The target is an N-acetyltransferase domain-containing protein from Eubacteriales.

Target sequence: MECIIEKNPSEYTINQIVSIAHDYTKDYFTTNVPEDTRIDLMFQRTIYLKKQEEIISFINFTCMDGTLQIMLMATKRTYGNRGYGKKLMLNFFEHIRQLGFSQVEVYTVPPKSKPIYKATLDFYKYMGFEIIKEYTELWESGAIQLRANI

Starting minibinder sequence: KKPMTKEEKANARVILAKYHKVRQAVRNGGDASDAELLELLKKILIELAEEFDLDDFDPFDYPK

Predicted starting complex, target first:
């Protein structure tokens, strides 16, 4: 199992990450997310866990106005609940710490709006993220802004 | 693919920043003009990625 960080991933890598995102449009992601992810990966960094040629879990991230933000995170559904999300997040924290960041943010869907996101919110809290602000206007579902100090 | 000049990198950062803002507006229920602008910005970004070698381009604003 390798942890790989790339800023200009190959088309092969992009296609695998986009395929994982596409599978989640059944329940978590809106239908625009696969295309948004493809464009983001042309310019953003990604960190992912790979077993041989198979991408297991990924975080796509960027920095806007000095704030490091997770844009999308997913673990391949067949590898869920095996600690790969935690393993990836810990490697991610170390990487961005080495880049000089002391904080990272992520936005997620409020569980009140979509209960399936309770597990997602619990995961971020487990990893040390705290709720900073809740928005009614950012997304139609609303949004929760989370921040972790690293 | 061509290397990017300093000016081309600066322009790409402006375009990326605008793309993300317009994308957020569209996802928040923006109007038809926002959707048209988003499609234009996507096309520009795809063309940039096809024309230029992005190895030397970093969208990151480091804290220092």
């Amino acid at each position: 199992m390798e942890c790989i960080i790339e800023k200009n991933p190959s088309e092969y890598t992009i296609n695998q990450i986009v395929s994982i995102a596409h599978d989640y449009t059944k329940d978590y992601f809106t239908t625009n997310v696969p295309e948004d992810t493809r464009i983001d990966l042309m310019f953003q960094r990604t960190i992912y866990l790979k077993k041989q040629e198979e991408i297991i879990s990924f975080i796509n991230f960027t920095c806007m106005d000095g704030t490091l933000q997770i844009m999308l995170m997913a673990t391949k559904r067949t590898y869920g609940n095996r600690g790969y999300g935690k393993k990836l997040m810990l490697n991610f924290f170390e990487h961005i710490r080495q880049l000089g960041f002391s904080q990272v943010e992520v936005y997620t869907v409020p569980p009140k709006s979509k209960p399936i996101y309770k597990a997602t919110l619990d995961f971020y809290k487990y990893m040390g993220f705290e709720i900073i602000k809740e928005y009614t206007e950012l997304w139609e579902s609303g949004a929760i802004q989370l921040r972790a100090n690293i | 693919k061509k290397p990017m000049t300093k000016e081309e990198k600066a322009n790409a950062r402006v375009i990326l920043a605008k793309y993300h803002k317009v994308r957020q507006a569209v996802r928040n229920g923006g109007d038809a003009s926002d959707a048209e602008l988003l499609e234009l910005l996507k096309k520009i970004l795809i063309e940039l990625a096809e024309e230029f070698d992005l190895d030397d381009f970093d969208p990151f604003d480091y804290p220092k």

Every structure and outcome here reflects how a prediction model sees the interface, not a laboratory measurement.

## Mutant 1

Q: How does the starting binder respond to N28I in its first helix, with K42W and L45H in its second?

A: The predicted loss is large, so the start remains the working design. There, Asn28 hydrogen-bonds to the backbone of target Leu138 and Trp139, Lys42 pairs with target Glu35, and Leu45 rests against target Phe43. The mutant cannot be placed reliably, perhaps because it gives up polar and hydrophobic contacts together.

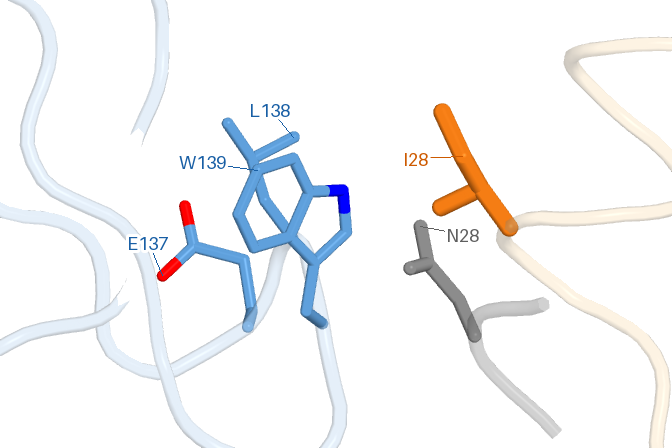
N28I overlaid on the earlier pose, with the old side chain gray, the new one orange, and target Glu137, Leu138 and Trp139 blue. Each close-up shows one of several predicted models, with close polar atoms joined by dashes; the text counts only contacts that most of the models share.

## Mutant 2

Q: What follows from L45M, together with L54Q and F60G in the binder's tail loop?

A: The mutant scores far below the working design. Met45 still meets target Phe43, but Gln54 loses that contact. Glycine removes the Phe60 ring that lay against target Arg45, Phe61, Thr62 and Cys63, so the tail probably loses two hydrophobic anchors.

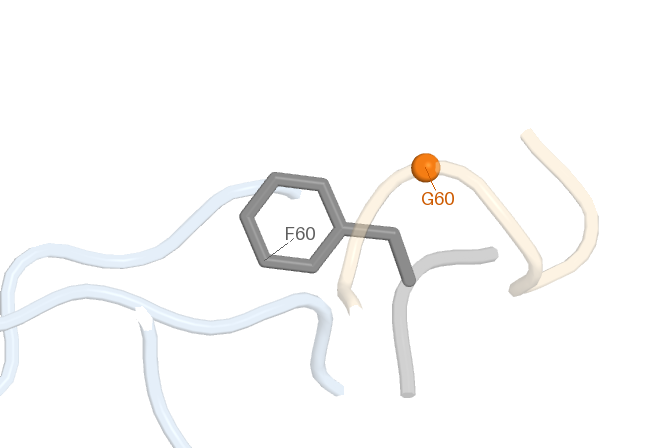
F60G, with the old binder overlaid on the new pose and no target residue near enough to draw.

## Mutant 3

Q: What about N28M, with D55K and D61A in the tail?

A: The result is about level, and the changes are not kept. Met28 gives up the hydrogen bonds but still touches target Leu138. Lys55 bonds to target Lys7 through its own backbone, which may explain why reversing the charge is tolerated. Binder position 61 only grazes the target either way.

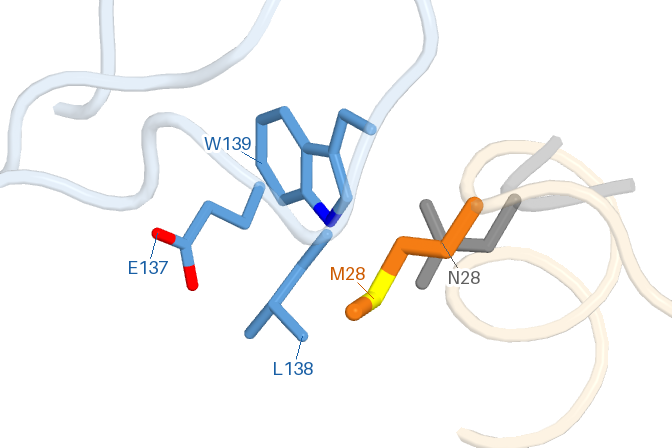
N28M beside target Glu137, Leu138 and Trp139.

## Mutant 4

Q: How do H20Y, Q24R and N28F, along one face of the first helix, fare?

A: The modelled interface improves, and this becomes the working design. Tyr20 keeps histidine's contact with target Met64, adds target Thr62 and Met71, and hydrogen-bonds to target Gln44. Arg24 leaves target Leu138 to bond with target Gln69 and Tyr107. Phe28 trades asparagine's hydrogen bonds for packing against target Tyr107, Trp139, Gly142 and Ala143. The larger side chains seem to reach surface that was unused, though none can be credited alone.

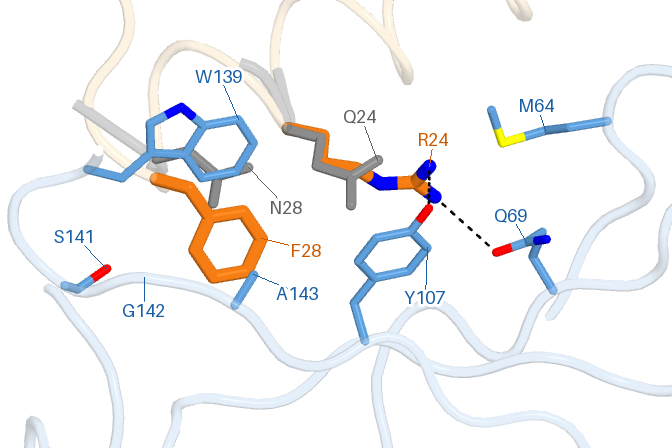
N28F and Q24R near target Gln69, Tyr107, Trp139 and Ala143, with the old binder overlaid on the new pose.

## Mutant 5

Q: What happens with F28L, plus L54F and D56K in the tail?

A: This is a predicted loss. Leu28 no longer settles against target Tyr107 and Trp139, suggesting that this aromatic patch prefers a phenyl ring. Phe54 preserves the contact with target Phe43, and binder position 56 stays peripheral.

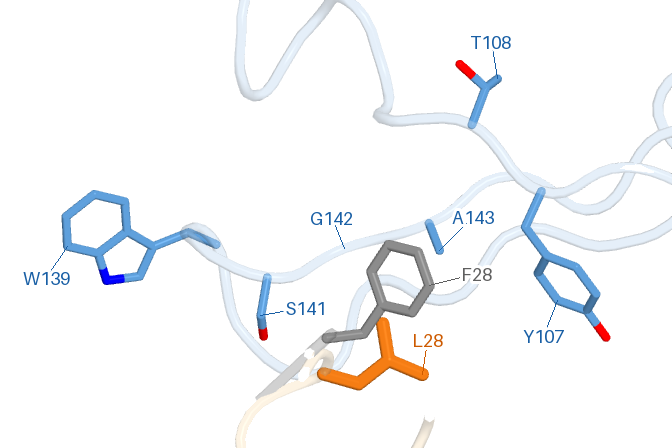
F28L among target Tyr107, Trp139, Gly142 and Ala143.

## Mutant 6

Q: Where do Y20P, D55M and F60L leave the design?

A: Far below the working design, with no dependable placement. Proline removes the tyrosine that bonds to target Gln44 and may also disrupt the first helix, since it cannot donate a backbone hydrogen bond. Leucine probably covers less of the site between target Arg45 and Phe101 than Phe60 does.

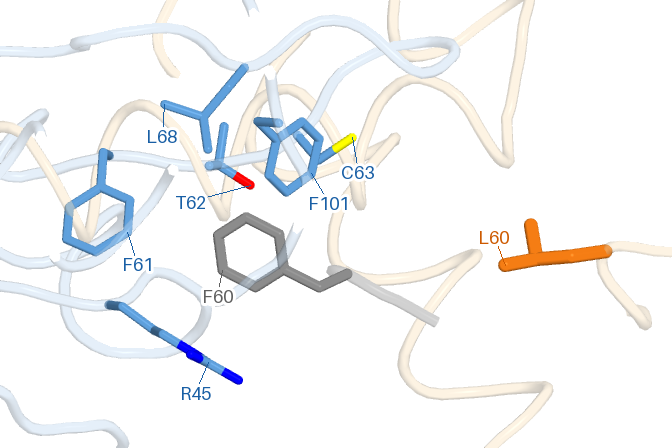
F60L overlaid on the earlier pose, near target Arg45, Phe61, Cys63 and Phe101.

## Mutant 7

Q: What do Y20F and R23E in the first helix do alongside D58M in the tail?

A: The modelled interface deteriorates sharply. In the working design, Arg23 forms a salt bridge with target Asp40, and Asp58 forms one with target Arg45. The new contacts are uncertain, but Glu23 would face an acidic patch, Met58 has no charge to pair, and Phe20 lacks the hydroxyl for target Gln44.

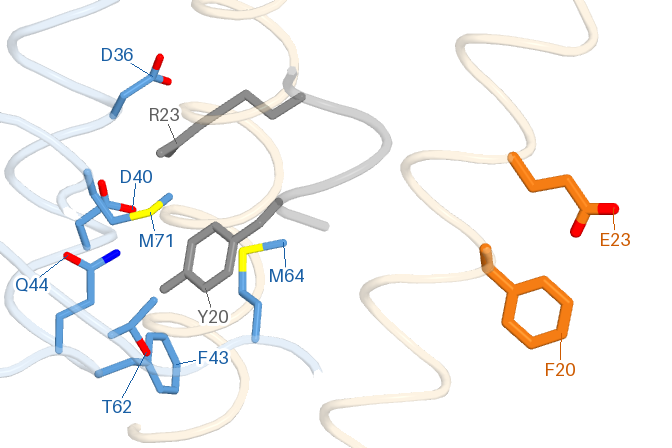
Y20F and R23E overlaid on the earlier pose, near target Asp36, Asp40, Gln44 and Met64.

## Mutant 8

Q: How does the tail respond to L54E, D56K and P59K?

A: With a large predicted loss. Glu54 touches target Asn8 in place of target Phe43, neither new lysine finds a lasting partner, and binder Asp55 and Phe57 lose their backbone bonds to target Lys7. A carboxylate likely suits the aromatic surface poorly, unsettling the neighboring loop.

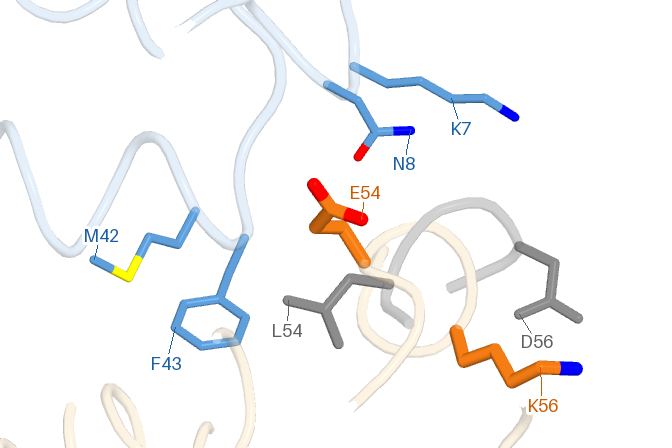
L54E and D56K near target Lys7, Asn8, Met42 and Phe43.

## Mutant 9

Q: What comes of L16N in the first helix, with D55A and F60Q?

A: The mutant scores far below the working design, and its position on the target is unresolved. Leu16 normally lies against target Phe43, and Phe60 against target Phe61 and Phe101. Polar amides are plausibly poor substitutes on these oily surfaces.

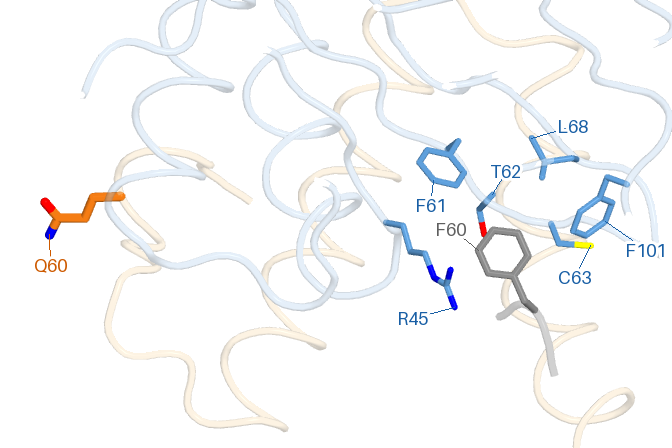
F60Q overlaid on the earlier pose, near target Arg45, Phe61, Leu68 and Phe101.

## Mutant 10

Q: And Y19R and R23Q in the first helix, with Y62L in the tail?

A: The predicted loss is large, and no reliable arrangement emerges. Glutamine cannot reproduce the salt bridge from Arg23 to target Asp40, while Arg19 would put a charge where tyrosine covers target Ile39. Binder Tyr62 makes little contact in the working design, so it seems a less likely cause.

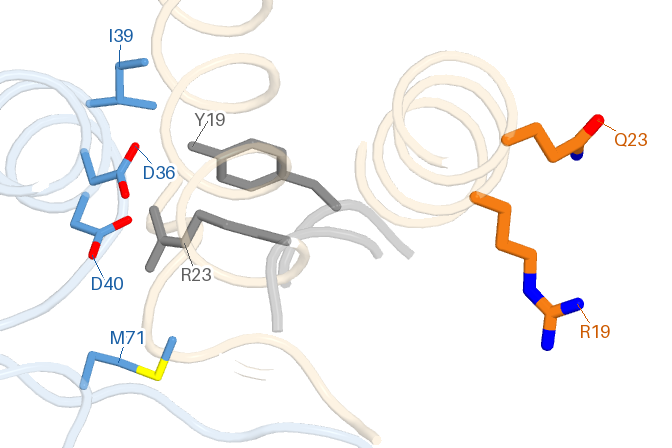
R23Q and Y19R overlaid on the earlier pose, near target Asp36, Ile39 and Asp40.

## Mutant 11

Q: What is the effect of A17K in the first helix, D31T in the loop after it, and P59A in the tail?

A: A predicted gain, and all three changes enter the working design. Lys17 lies against target Met64, which alanine only brushed, probably using its long hydrocarbon stem. Binder Leu16 also reaches that methionine, and Tyr20 gains a hydrogen bond to target Asp40, although Lys21 loses a salt bridge to target Asp65. Thr31 and Ala59 make little or no contact, leaving their part unexplained.

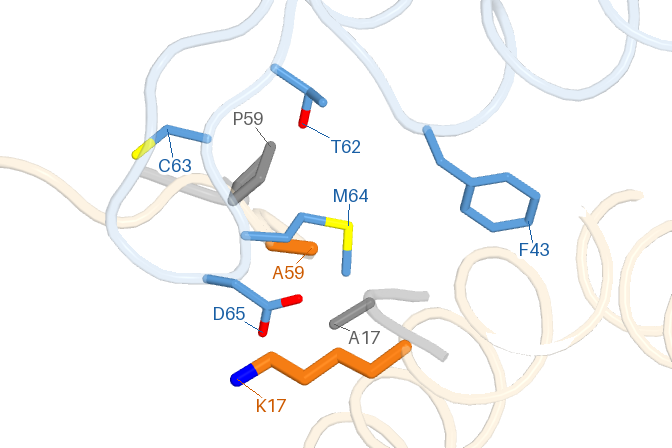
P59A and A17K near target Cys63, Met64 and Asp65.

## Mutant 12

Q: How do L16P, F28P and P63S turn out?

A: The modelled interface deteriorates severely, leaving no trustworthy placement. Two prolines probably distort the first helix while removing side chains that meet target Phe43, Met64, Tyr107 and Trp139. In the tail, serine replaces a proline ring that sat against target Leu99, Gly100 and Phe101.

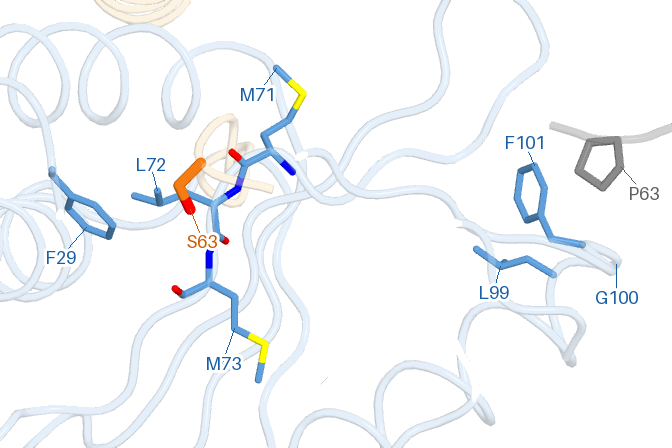
P63S overlaid on the earlier pose, with target residues including Leu99, Gly100 and Phe101.

## Mutant 13

Q: What results from Y19F, A49V in the second helix, and F57L in the tail?

A: A large predicted loss. Binder Tyr19, Ala49 and Phe57 ordinarily meet target Ile39, Met42 and Phe43, respectively. All three replacements are hydrophobic, and without a clear placement the contacts do not explain the result. Valine's greater bulk and weaker helix preference may contribute.

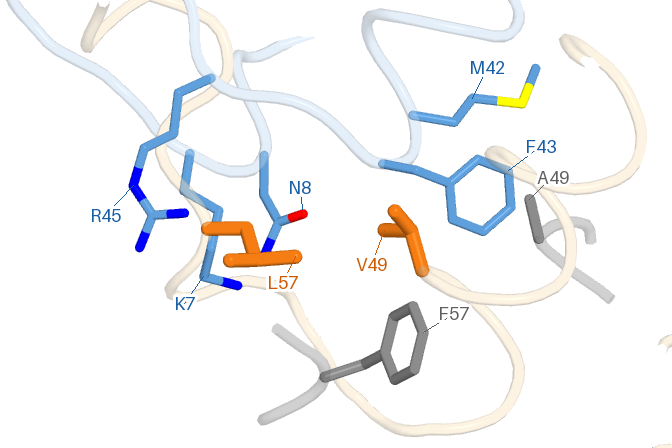
F57L and A49V overlaid on the earlier pose, near target Lys7, Met42 and Phe43.

## Mutant 14

Q: How does the binder fare with L16V, R23K and F60L?

A: It scores far below the working design. Val16 keeps target Phe43 but loses target Met64. Lys23 pairs with target Asp40 alone, whereas arginine also bridged to target Asp36. Leu60 falls short of target Phe61, Leu99 and Phe101. Each change preserves the general chemistry, so reach and shape appear to matter too.

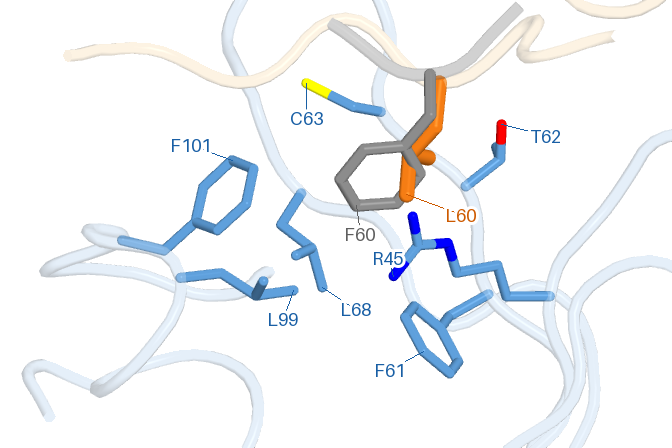
F60L among target Arg45, Phe61, Cys63, Leu99 and Phe101.

## Mutant 15

Q: What do K17A, R24K and L54F bring?

A: A steep predicted loss, with the binder shifting on the target. Ala17 only skims target Met64, and Lys24 touches target Leu138 instead of bonding to target Tyr107. Phe54 still meets target Phe43 but loses its backbone bonds to target Lys7 and Asn8, possibly as a result of the shift.

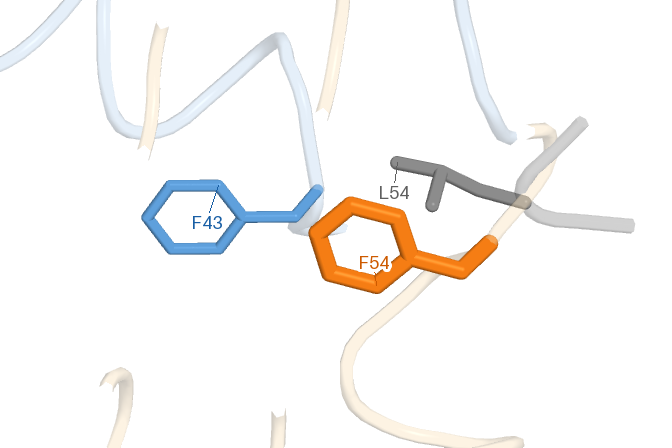
L54F beside target Phe43, with the old binder overlaid on the new pose.

## Mutant 16

Q: What if R24L is combined with F57L and P63A?

A: The modelled interface deteriorates greatly, and the binder moves. Leu24 stays against target Tyr107 but cannot offer arginine's hydrogen bond. Leu57 retains target Phe43 without the backbone bond to target Lys7, and Ala63 lets go of the patch around target Phe101. The surviving hydrophobic contacts seem insufficient to hold the earlier arrangement.

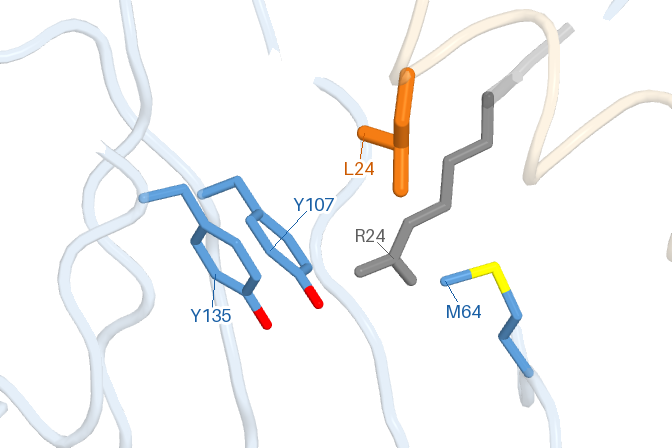
R24L near target Met64, Tyr107 and Tyr135.

## Mutant 17

Q: Where do Y19F, F28Y and F60K land?

A: Far below the working design, with the binder's position in doubt. Lys60 would bring a positive charge into a largely hydrophobic site beside target Arg45. The added hydroxyl of Tyr28 might also crowd the patch around target Trp139, but these effects cannot be separated.

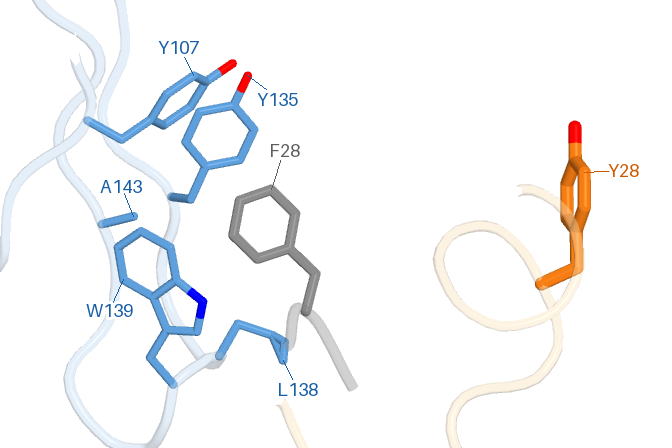
F28Y overlaid on the earlier pose, near target Tyr107, Trp139 and Ala143.

## Mutant 18

Q: How do R27E and F28L in the first helix combine with L45Y in the second?

A: They give a large predicted loss. Arg27 paired with target Asp36, whereas Glu27 turns to target Trp139, perhaps repelled by the aspartate. Leu28 leaves the aromatic patch for target Glu137 and Leu138. Tyr45 still meets target Phe43, but nearby binder Lys42 loses its salt bridge to target Glu35.

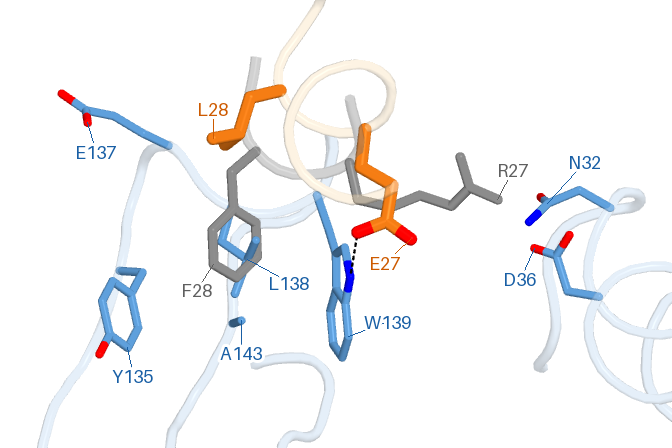
F28L and R27E near target Asp36, Glu137, Leu138 and Trp139.

## Mutant 19

Q: What happens with R24Y, R27A and L54I?

A: The mutant scores far below the working design and cannot be positioned with confidence. It removes the arginines that bond to target Tyr107 and Asp36, which may help orient the first helix. Ile54 branches closer to the backbone than leucine and might fit differently against target Phe43.

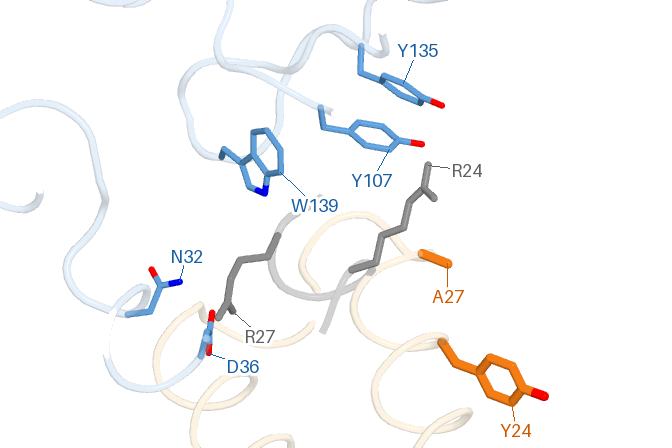
R24Y and R27A overlaid on the earlier pose, near target Asn32, Asp36 and Tyr107.

## What the target wants

The best design is mutant 11, which carries A17K, H20Y, Q24R, N28F, D31T and P59A. It scores far above the start, and its interface is predicted with confidence.

Final sequence: KKPMTKEEKANARVILKKYYKVRRAVRFGGTASDAELLELLKKILIELAEEFDLDDFDAFDYPK

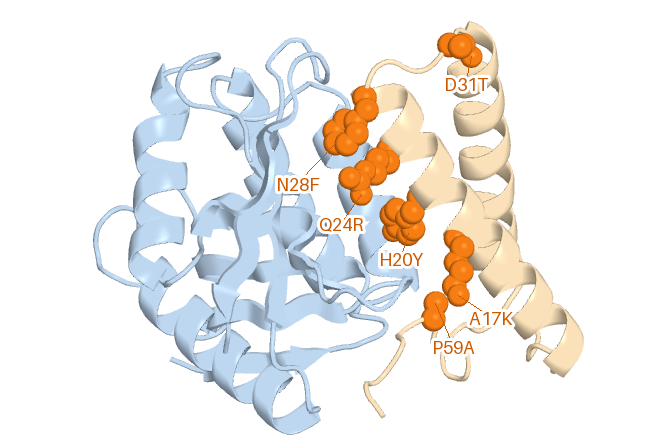
The final complex, with the target pale blue, the binder pale orange, and side chains that differ from the start as orange spheres.

Because the changes come in groups, the preference at each position is an inference. On the binder's first helix, the predictions favor arginines at 23 and 27 facing the acidic patch of target Asp36 and Asp40. They also favor Tyr20, which bonds to target Asp40 and Gln44 while covering target Met64 and Met71, and Arg24 with Phe28 at the aromatic patch of target Tyr107 and Trp139. Lys17 adds reach toward target Met64, and Tyr19 covers target Ile39.

Target Phe43 gathers a hydrophobic cluster of binder Leu16, Leu45, Leu54 and Phe57. Nearby, the small Ala49 meets target Met42, and Lys42 pairs with target Glu35. In the tail, the favored arrangement has backbone bonds to target Lys7 and Asn8, an acidic Asp58 for target Arg45, and the rings of Phe60 and Pro63 against target Leu99 and Phe101.

The predictions disfavor mutants with prolines in the first helix, acids at binder positions 23 or 27, polar residues in the hydrophobic cluster, or a smaller or charged side chain at binder position 60. Even arginine to lysine or phenylalanine to leucine deserves caution, since this surface appears to reward shape and reach as well as general chemistry.